# Design review: an antibody Fv against a Tessaracoccus cyclophilin-like protein

The target was a cyclophilin-like domain-containing protein from unclassified Tessaracoccus.

Target sequence (residues named without a prefix): MTLRFLTAFALTAVAATVSACSTAGGSEMTLDLSLNTTPAMVAQLPDTLSFSDRMGTAQVAQLPDALNVAGDPMTNYEPGDVGYSPVERSLVVFLTAGAGEAAADLVKVGRVDSGLGDLSNCVLDCEVALVSTVTPTVS

Starting Fv (heavy chain H: and light chain L:, each numbered sequentially): VH: EVQLVESGGGLVQPGGSLRLSCAASGFTLSEHSMSWVRQAPGKGLEWVATIYGSKGVAYYLDSVKGRFTISRDSSKNTLYLQMNSLRAEDTAVYYCAPGPNSPKGYWGQGTLVTVSS VL: DIQMTQSPSSLSASVGDRVTITCKASQNTDDPVAWYQQKPGKAPKTLIYLTSILATGVPSRFSGSGSGTDFTLTISSLQPEDFATYFCLQDSGESSTFGQGTKVEIK

Predicted complex (target, then binder):
């Protein structure tokens, strides 16, 4: 099967494979996780997540424990959108805009407030510190 | 392979104290939610406490709140339950387990605490 | 406080049977349920968390479902190693409540 040759027109793919975000010990990110979440839920997140590239579309970090997130599935996404996959037990940070399969089975939980640029260069197992996480106010 | 081993149980008089330990191997305990669950002889399961995430936020069964403290030591990969002001109704086998939101399925074998005059 | 009531309290079944165990919460809190298996003299093990997700290494004959106040554990084809007591747990993230257990016996 020939891969869709935007990789054959690969100027963008070469830029996407730069591993500059493979953690010089200082990669940091702030998130607003105020959609479909509670403060107690967000407090369960670890201080550091390990992200890996998903087909140039998103950065994915599996959580050690699951979040009890419920909400309507995402139908589209924009750069910086954050979804949660119950099936994969993962946070998904989108790097591109789109619709359809990449958002399948995801519930939107928020957005990246800062740090998206550094994350966009990650290839595999990039450690990122969650410096500040905005939660919903009182439920 | 993931393994949890509890210790520190025993016989103690009402009002006494015990500290239970749960040594973990095969994973980094401080990154996961962890619970203590107890089972009185011949009875069902009762949740006691859960500690969450690397920040160590903890929650307790109402009847043990203020008497029991869940904690952990990352350098020893060990979970603890400090039990103070023990009562006869605290008599049970105490299990160390992954928290209820964890994909891990195996519990420790338990340690018996008997509170009796 | 939430109470979880399991039904039935016990049942007898044969290898190959489809077994269904239910848990009913005393009120609807939108909280998920986990399911645990305990064999006599042994520690429990987790079967299902977040209502429907299998824990690592759990066979696919186990499944969970439910919402609101009604939750179900199903064993699609009972095996000899499945004779045990099963517990549900409702987890709010800040507290957890077990059901009283359902004993599944060989018949």
């Amino acid at each position: 099967m020939t891969l869709r040759f935007l990789t054959a027109f690969a100027l963008t793919a070469v830029a996407a494979t730069v591993s500059a975000c493979s953690t010089a010990g200082g990669s940091e990110m702030t998130l607003d996780l105020s959609l479909n979440t509670t403060p107690a839920m967000v407090a369960q997140l670890p201080d550091t997540l390990s992200f890996s590239d998903r087909m140039g579309t998103a950065q994915v970090a599996q959580l050690p424990d699951a979040l009890n997130v419920a909400g309507d599935p995402m139908t589209n996404y924009e750069p910086g959108d954050v979804g949660y996959s119950p099936v994969e037990r993962s946070l998904v940070v989108f790097l591109t805009a789109g619709a359809g399969e990449a958002a399948a089975d995801l519930v939107k939980v928020g957005r990246v407030d800062s740090g998206l640029g550094d994350l966009s260069n990650c290839v595999l197992d990039c450690e990122v510190a969650l410096v500040s996480t905005v939660t919903p106010t009182v439920s | 392979e993931v393994q949890l081993v509890e210790s520190g149980g025993g016989l103690v008089q009402p009002g006494g104290s015990l500290r239970l330990s749960c040594a973990a191997s095969g994973f980094t305990l401080s990154e996961h939610s962890m619970s203590w669950v107890r089972q009185a002889p011949g009875k069902g399961l009762e949740w006691v406490a859960t500690i969450y995430g690397s920040k160590g936020v903890a929650y307790y069964l109402d009847s043990v709140k203020g008497r029991f403290t869940i904690s952990r030591d990352s350098s020893k990969n060990t979970l603890y339950l400090q039990m103070n002001s023990l009562r006869a109704e605290d008599t049970a086998v105490y299990y160390c387990a992954p928290g209820p939101n964890s994909p891990k399925g195996y519990w420790g074998q338990g340690t018996l605490v008997t509170v009796s005059s | 406080d939430i109470q979880m009531t399991q039904s039935p309290s016990s049942l007898s079944a044969s290898v190959g049977d489809r077994v269904t165990i239910t848990c009913k919460a005393s009120q609807n809190t939108d909280d998920p349920v986990a399911w645990y298996q305990q064999k006599p003299g042994k520690a429990p093990k987790t079967l299902i968390y977040l209502t429907s997700i299998l824990a690592t290494g759990v066979p696919s004959r186990f499944s969970g479902s439910g919402s609101g106040t009604d939750f179900t554990l199903t064993i699609s084809s009972l095996q000899p190693e499945d004779f045990a007591t099963y517990f549900c747990l409702q987890d709010s993230g800040e507290s957890s409540t077990f059901g009283q257990g359902t004993k599944v016996e060989i018949k």

Nothing was assayed; all structures and effects on binding were predicted by a model.

## 1. H:Y52F/H:S54Q/L:D31Q/L:Y49F

This variant showed greatly reduced predicted binding, and the starting design remained the incumbent. H:Y52 had rested against Q44 and L:Y49 against A66, while H:S54 hydrogen-bonded to D47 and L:D31 made no consistent contact. The candidate removed both tyrosine hydroxyls and lengthened the side chain facing D47. It could not be placed reliably on the target, so the damaging change was not identified.

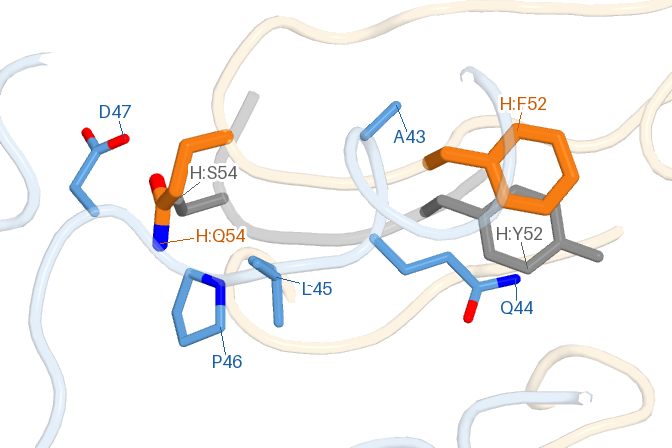
H:S54Q and H:Y52F beside target residues A43 to D47, with old side chains gray, new ones orange and target residues blue. The close-ups each come from a single predicted structure, whose polar contacts are dashed; the discussion ignores those that don't recur across predictions.

## 2. H:N101L/H:S102F/L:D30N

Predicted affinity for this candidate was far lower than the incumbent's, and it was dropped. H:N101 had hydrogen-bonded to Q44 and the A66 backbone, whereas H:S102 only grazed D65 and L:D30 only grazed N68. Leucine cannot form the hydrogen bonds of an amide side chain, a plausible cause, but no dependable complex emerged and the substitutions were not tested separately.

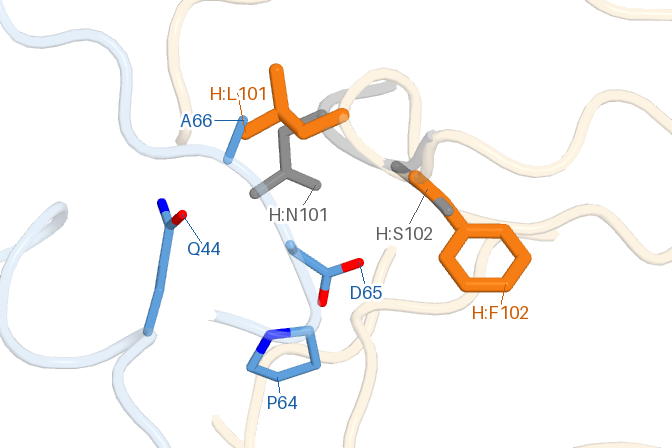
H:N101L and H:S102F laid onto the earlier pose, near Q44, P64, D65 and A66.

## 3. H:Y52L

For the H:Y52L variant, the interface was predicted to bind better, making it the incumbent. Tyrosine had contacted Q44, while leucine fitted against A40, A43 and Q44, suggesting that a branched aliphatic side chain suited this helical face in this pose. H:H32 also gained contact with D65, and H:S54 bonded to the L45 backbone. Hydrogen bonds from H:S33 to D65 and from the H:N101 side chain to A66 were lost.

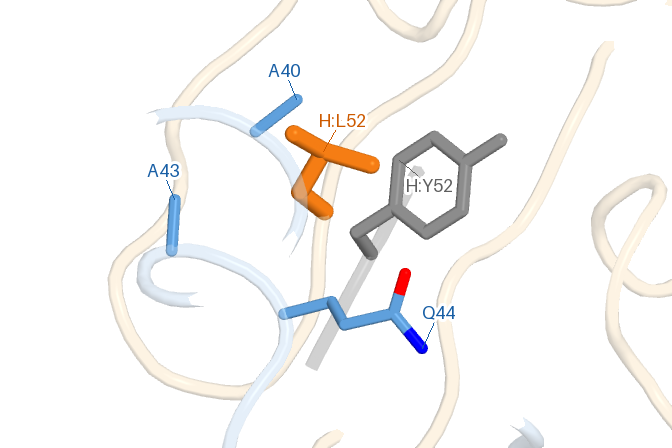
H:Y52L against A40, A43 and Q44.

## 4. L:Y49T

The L:Y49T variant showed reduced predicted binding and was not kept. The framework tyrosine had covered A66, but the shorter threonine made no lasting contact. Losing that packing probably cost more than was recovered by a restored hydrogen bond from H:N101 to the A66 backbone.

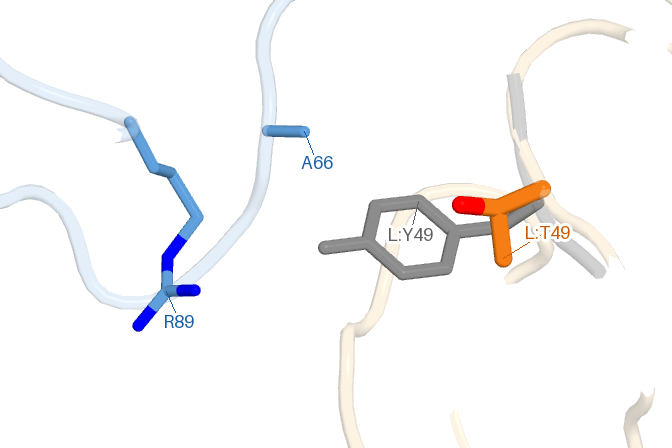
L:Y49T with A66 and R89.

## 5. H:S54A/H:N101D/H:S102K/L:L50I

Computed affinity fell far below that of the incumbent, which stayed. H:S54 had hydrogen-bonded to L45 and D47, H:N101 had paired backbones with A66, H:S102 had brushed D65, and L:L50 had leaned on N68. No credible binding mode remained. Alanine's lack of a hydroxyl, or aspartate's negative charge near D65, may have contributed.

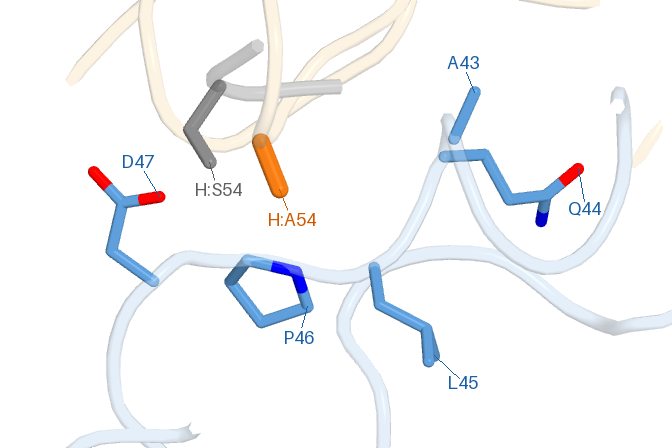
H:S54A superimposed on the earlier pose, beside A43 to D47.

## 6. H:E31F/H:G53D/L:Y49Q/L:L50N

This interface was predicted to bind far worse, and the candidate was discarded. H:E31, L:Y49 and L:L50 had contacted P64, A66 and N68 respectively, with H:G53 just reaching A43 and Q44. Aspartate may have crowded the helix, and the light-chain amides offered less nonpolar surface. The modelled complex was too uncertain to confirm either idea.

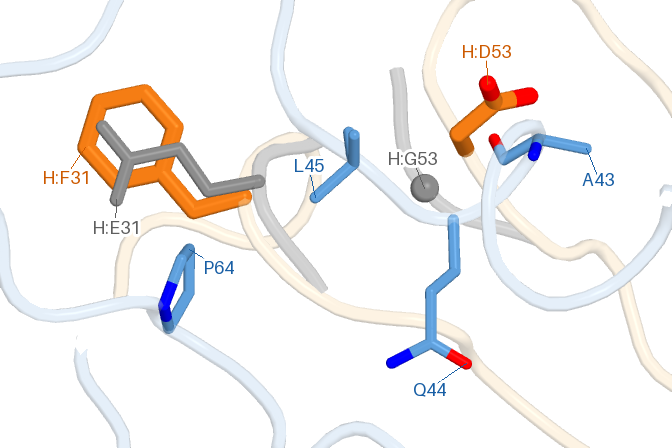
H:G53D and H:E31F laid onto the earlier pose, with A43, Q44, L45 and P64.

## 7. H:L52G/H:S102I/L:P32D

This variant showed sharply reduced predicted binding and was rejected. Glycine removed the side chain that had spanned A40, A43 and Q44. Isoleucine put a hydrophobic group near D65, and aspartate replaced the proline lying against N68. Any of these could have hurt, and the Fv found no well-defined position.

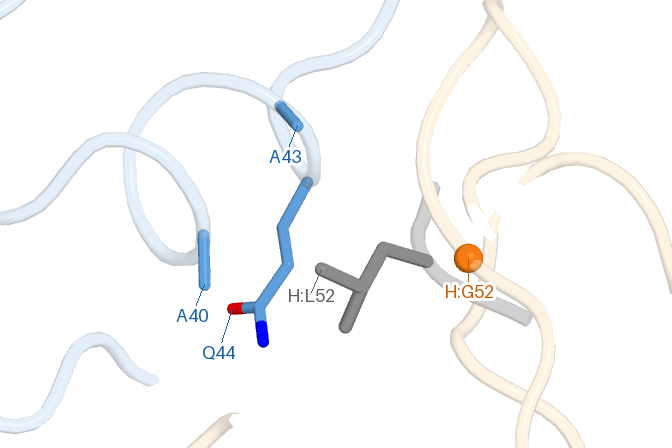
H:L52G facing A40, A43 and Q44.

## 8. H:S33G/H:S54F/H:S102T/L:Y49M

Predicted affinity was higher than the incumbent's, and all four substitutions were carried forward. H:F54 exchanged serine's hydrogen bonds to L45 and D47 for packing across Q44, L45, P46 and P64, a partly nonpolar surface suited to a ring. H:T102 hydrogen-bonded to D65, which serine had only skimmed, and H:G33 preserved its backbone bond to D65.

L:M49 gave up the A66 contact. H:L52 and H:V57 lost packing against A43 as H:K55 gained it, and H:N101 recovered its side-chain bond to A66. The gains presumably outweighed the losses, though no single substitution could be credited.

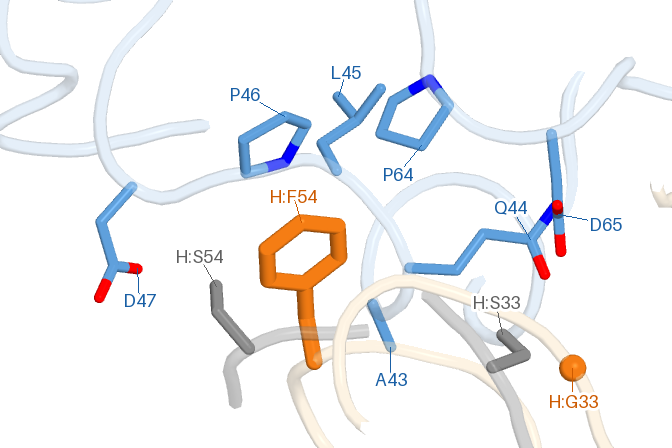
H:S54F and H:S33G with A43 to D47, P64 and D65.

## 9. H:M34L/H:K104L/L:A55Q

For this variant, the interface was computed to bind better, and it became the incumbent. None of these positions held a stable target contact before or after. Elsewhere, H:T102 settled against D65, while H:N101 lost its side-chain bond to A66 and L:L50 lost its packing with N68. The contacts did not explain the improvement.

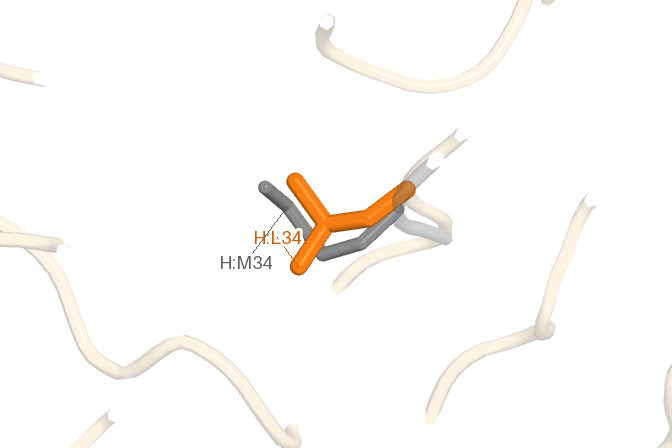
H:M34L, with no target residue close enough to draw.

## 10. H:F54L/H:V57K/H:P103L/L:D30S

This candidate showed much weaker predicted binding and was set aside. It removed the broadly packed H:F54 ring and the rigid H:P103 that met R89. It also introduced a charge at H:V57, at the edge of A40 and A43, and removed one at L:D30, near N68. Lost packing or a looser CDR-H3 could have been responsible, but no trustworthy placement was obtained.

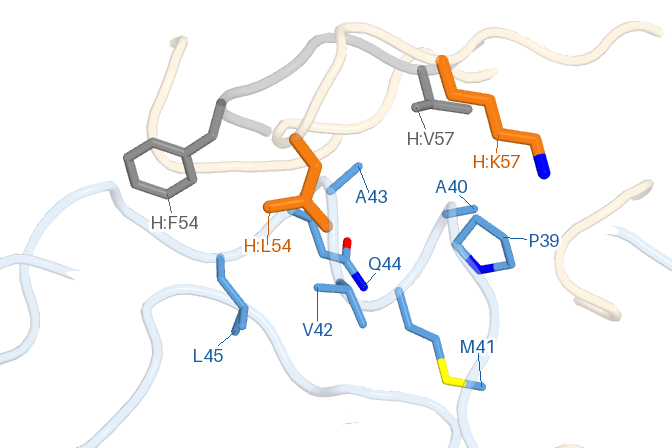
H:F54L and H:V57K superimposed on the earlier pose, along P39 to L45.

## 11. H:L52Y/H:G99S

Modelled affinity was higher, and this candidate replaced the incumbent. Leucine had by then packed only against A40; the restored tyrosine met A43 and Q44. H:S99 lightly touched D65, where glycine had made no regular contact.

The pose shifted. H:F54 left Q44, P46 and P64, lay against A43, and formed main-chain hydrogen bonds with A43 and L45. Since leucine had beaten tyrosine in candidate 3, either that preference depended on the surrounding residues or H:G99S supplied the gain.

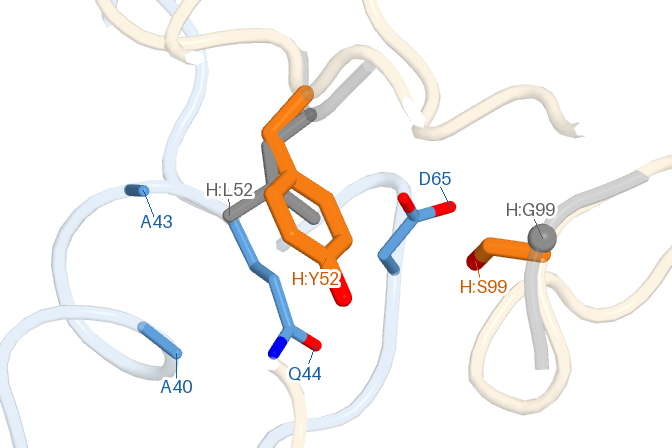
H:L52Y and H:G99S near A40, A43, Q44 and D65, with the old binder laid onto the new pose.

## 12. H:E31S/H:K55R/H:Y59K/H:N101D

Here the interface was predicted to bind far worse, leaving the incumbent in place. H:E31 had contacted P64, H:Y59 had contacted A40, and H:K55 had hydrogen-bonded to D47 and V131. H:N101 had bonded to Q44 and A66. Aspartate lacks asparagine's side-chain donor and might repel D65, but, as in candidate 5, it came with other changes and yielded no reliable complex.

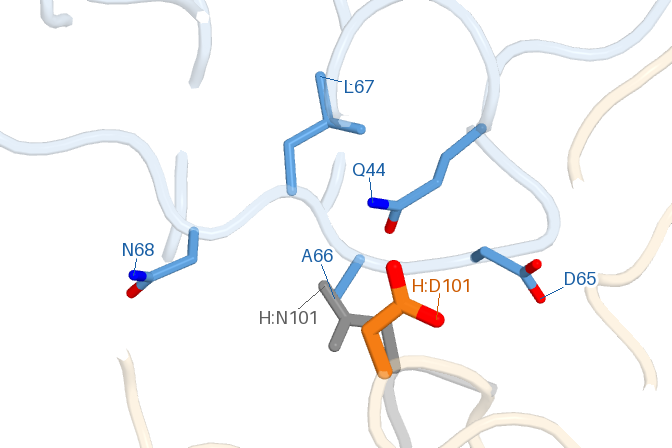
H:N101D laid onto the earlier pose, among Q44 and D65 to N68.

## 13. H:F54S

The H:F54S variant showed reduced predicted binding, so phenylalanine stayed. It had nestled among A43, L45, L130, S132 and T133, with its backbone bonded to A43 and L45. Serine instead hydrogen-bonded to D47. H:K55 swapped its backbone bond to D47 for a salt bridge, and H:E31 lost P64. This isolated reversion suggested that polar contacts with D47 could not replace the ring's packing and the accompanying backbone pairing.

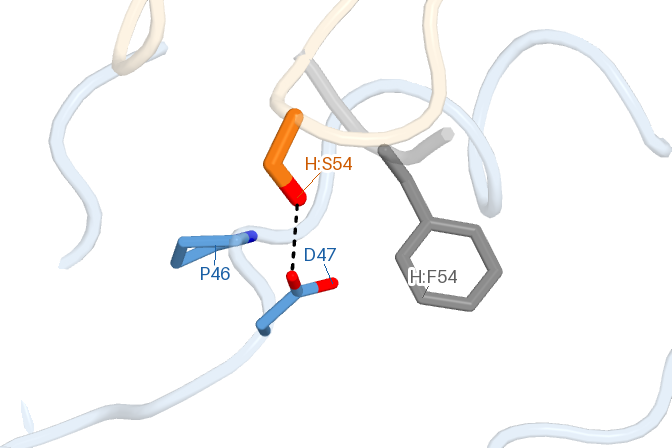
H:F54S near P46 and D47, with the old binder laid onto the new pose.

## 14. H:S99Y

Predicted affinity for H:S99Y was far lower than the incumbent's, and it was not adopted. Serine had made only marginal contact with D65, and with tyrosine the binding geometry became uncertain. Because glycine and serine were both accommodated, the ring was probably too large for this part of CDR-H3.

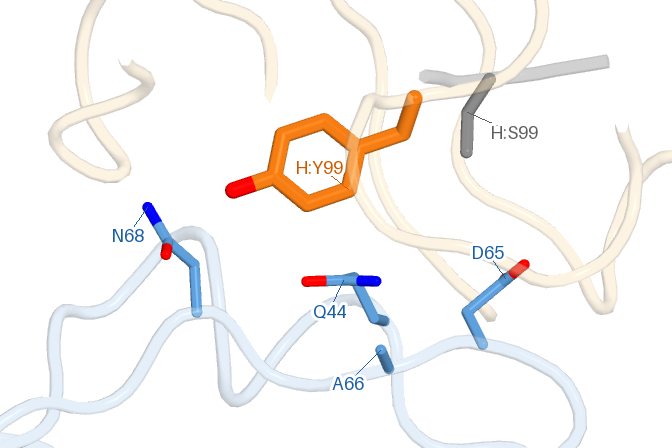
H:S99Y with Q44, D65, A66 and N68.

## The resulting design and what the predictions favored

Candidate 11 was the best overall, with a confidently modelled interface and far better predicted binding than the start. It carried H:S33G/H:M34L/H:S54F/H:G99S/H:S102T/H:K104L/L:Y49M/L:A55Q.

Final sequence: VH: EVQLVESGGGLVQPGGSLRLSCAASGFTLSEHGLSWVRQAPGKGLEWVATIYGFKGVAYYLDSVKGRFTISRDSSKNTLYLQMNSLRAEDTAVYYCAPSPNTPLGYWGQGTLVTVSS VL: DIQMTQSPSSLSASVGDRVTITCKASQNTDDPVAWYQQKPGKAPKTLIMLTSILQTGVPSRFSGSGSGTDFTLTISSLQPEDFATYFCLQDSGESSTFGQGTKVEIK

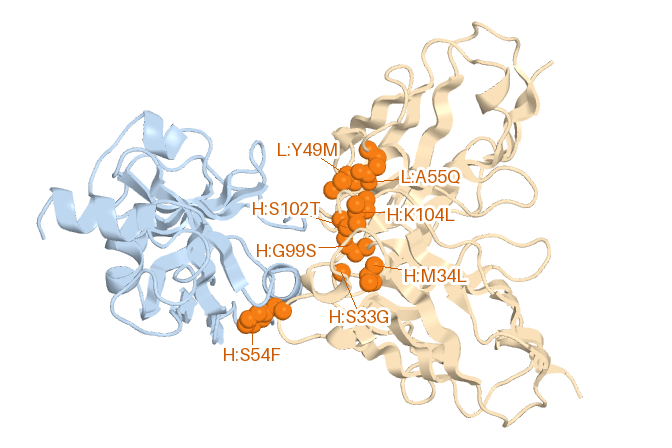
The final complex, with the target pale blue, the binder pale orange and side chains that differ from the start as orange spheres.

The predictions favored an interface led by the heavy chain. CDR-H2 supplied hydrophobic packing, most clearly through aromatic H:F54 between A43, L45 and the strand residues L130, S132 and T133. H:Y52, H:V57 and H:Y59 covered the helix, and H:K55 bonded to D47 and V131. Leucine also served at H:52 in an earlier pose.

Around D65 and A66, the predictions favored hydrogen-bonding partners: H:H32, the H:G33 backbone, the H:N101 amide and the H:T102 hydroxyl. Further packing came from H:E31 at P64, H:P103 at R89, and L:P32 and L:L50 at N68.

Single substitutions argued against bulk at H:99, serine at H:54 and threonine in place of L:Y49. Replacing H:N101, adding charge beside the helix or removing the H:52 side chain also looked unfavorable, although each was tested only alongside other changes.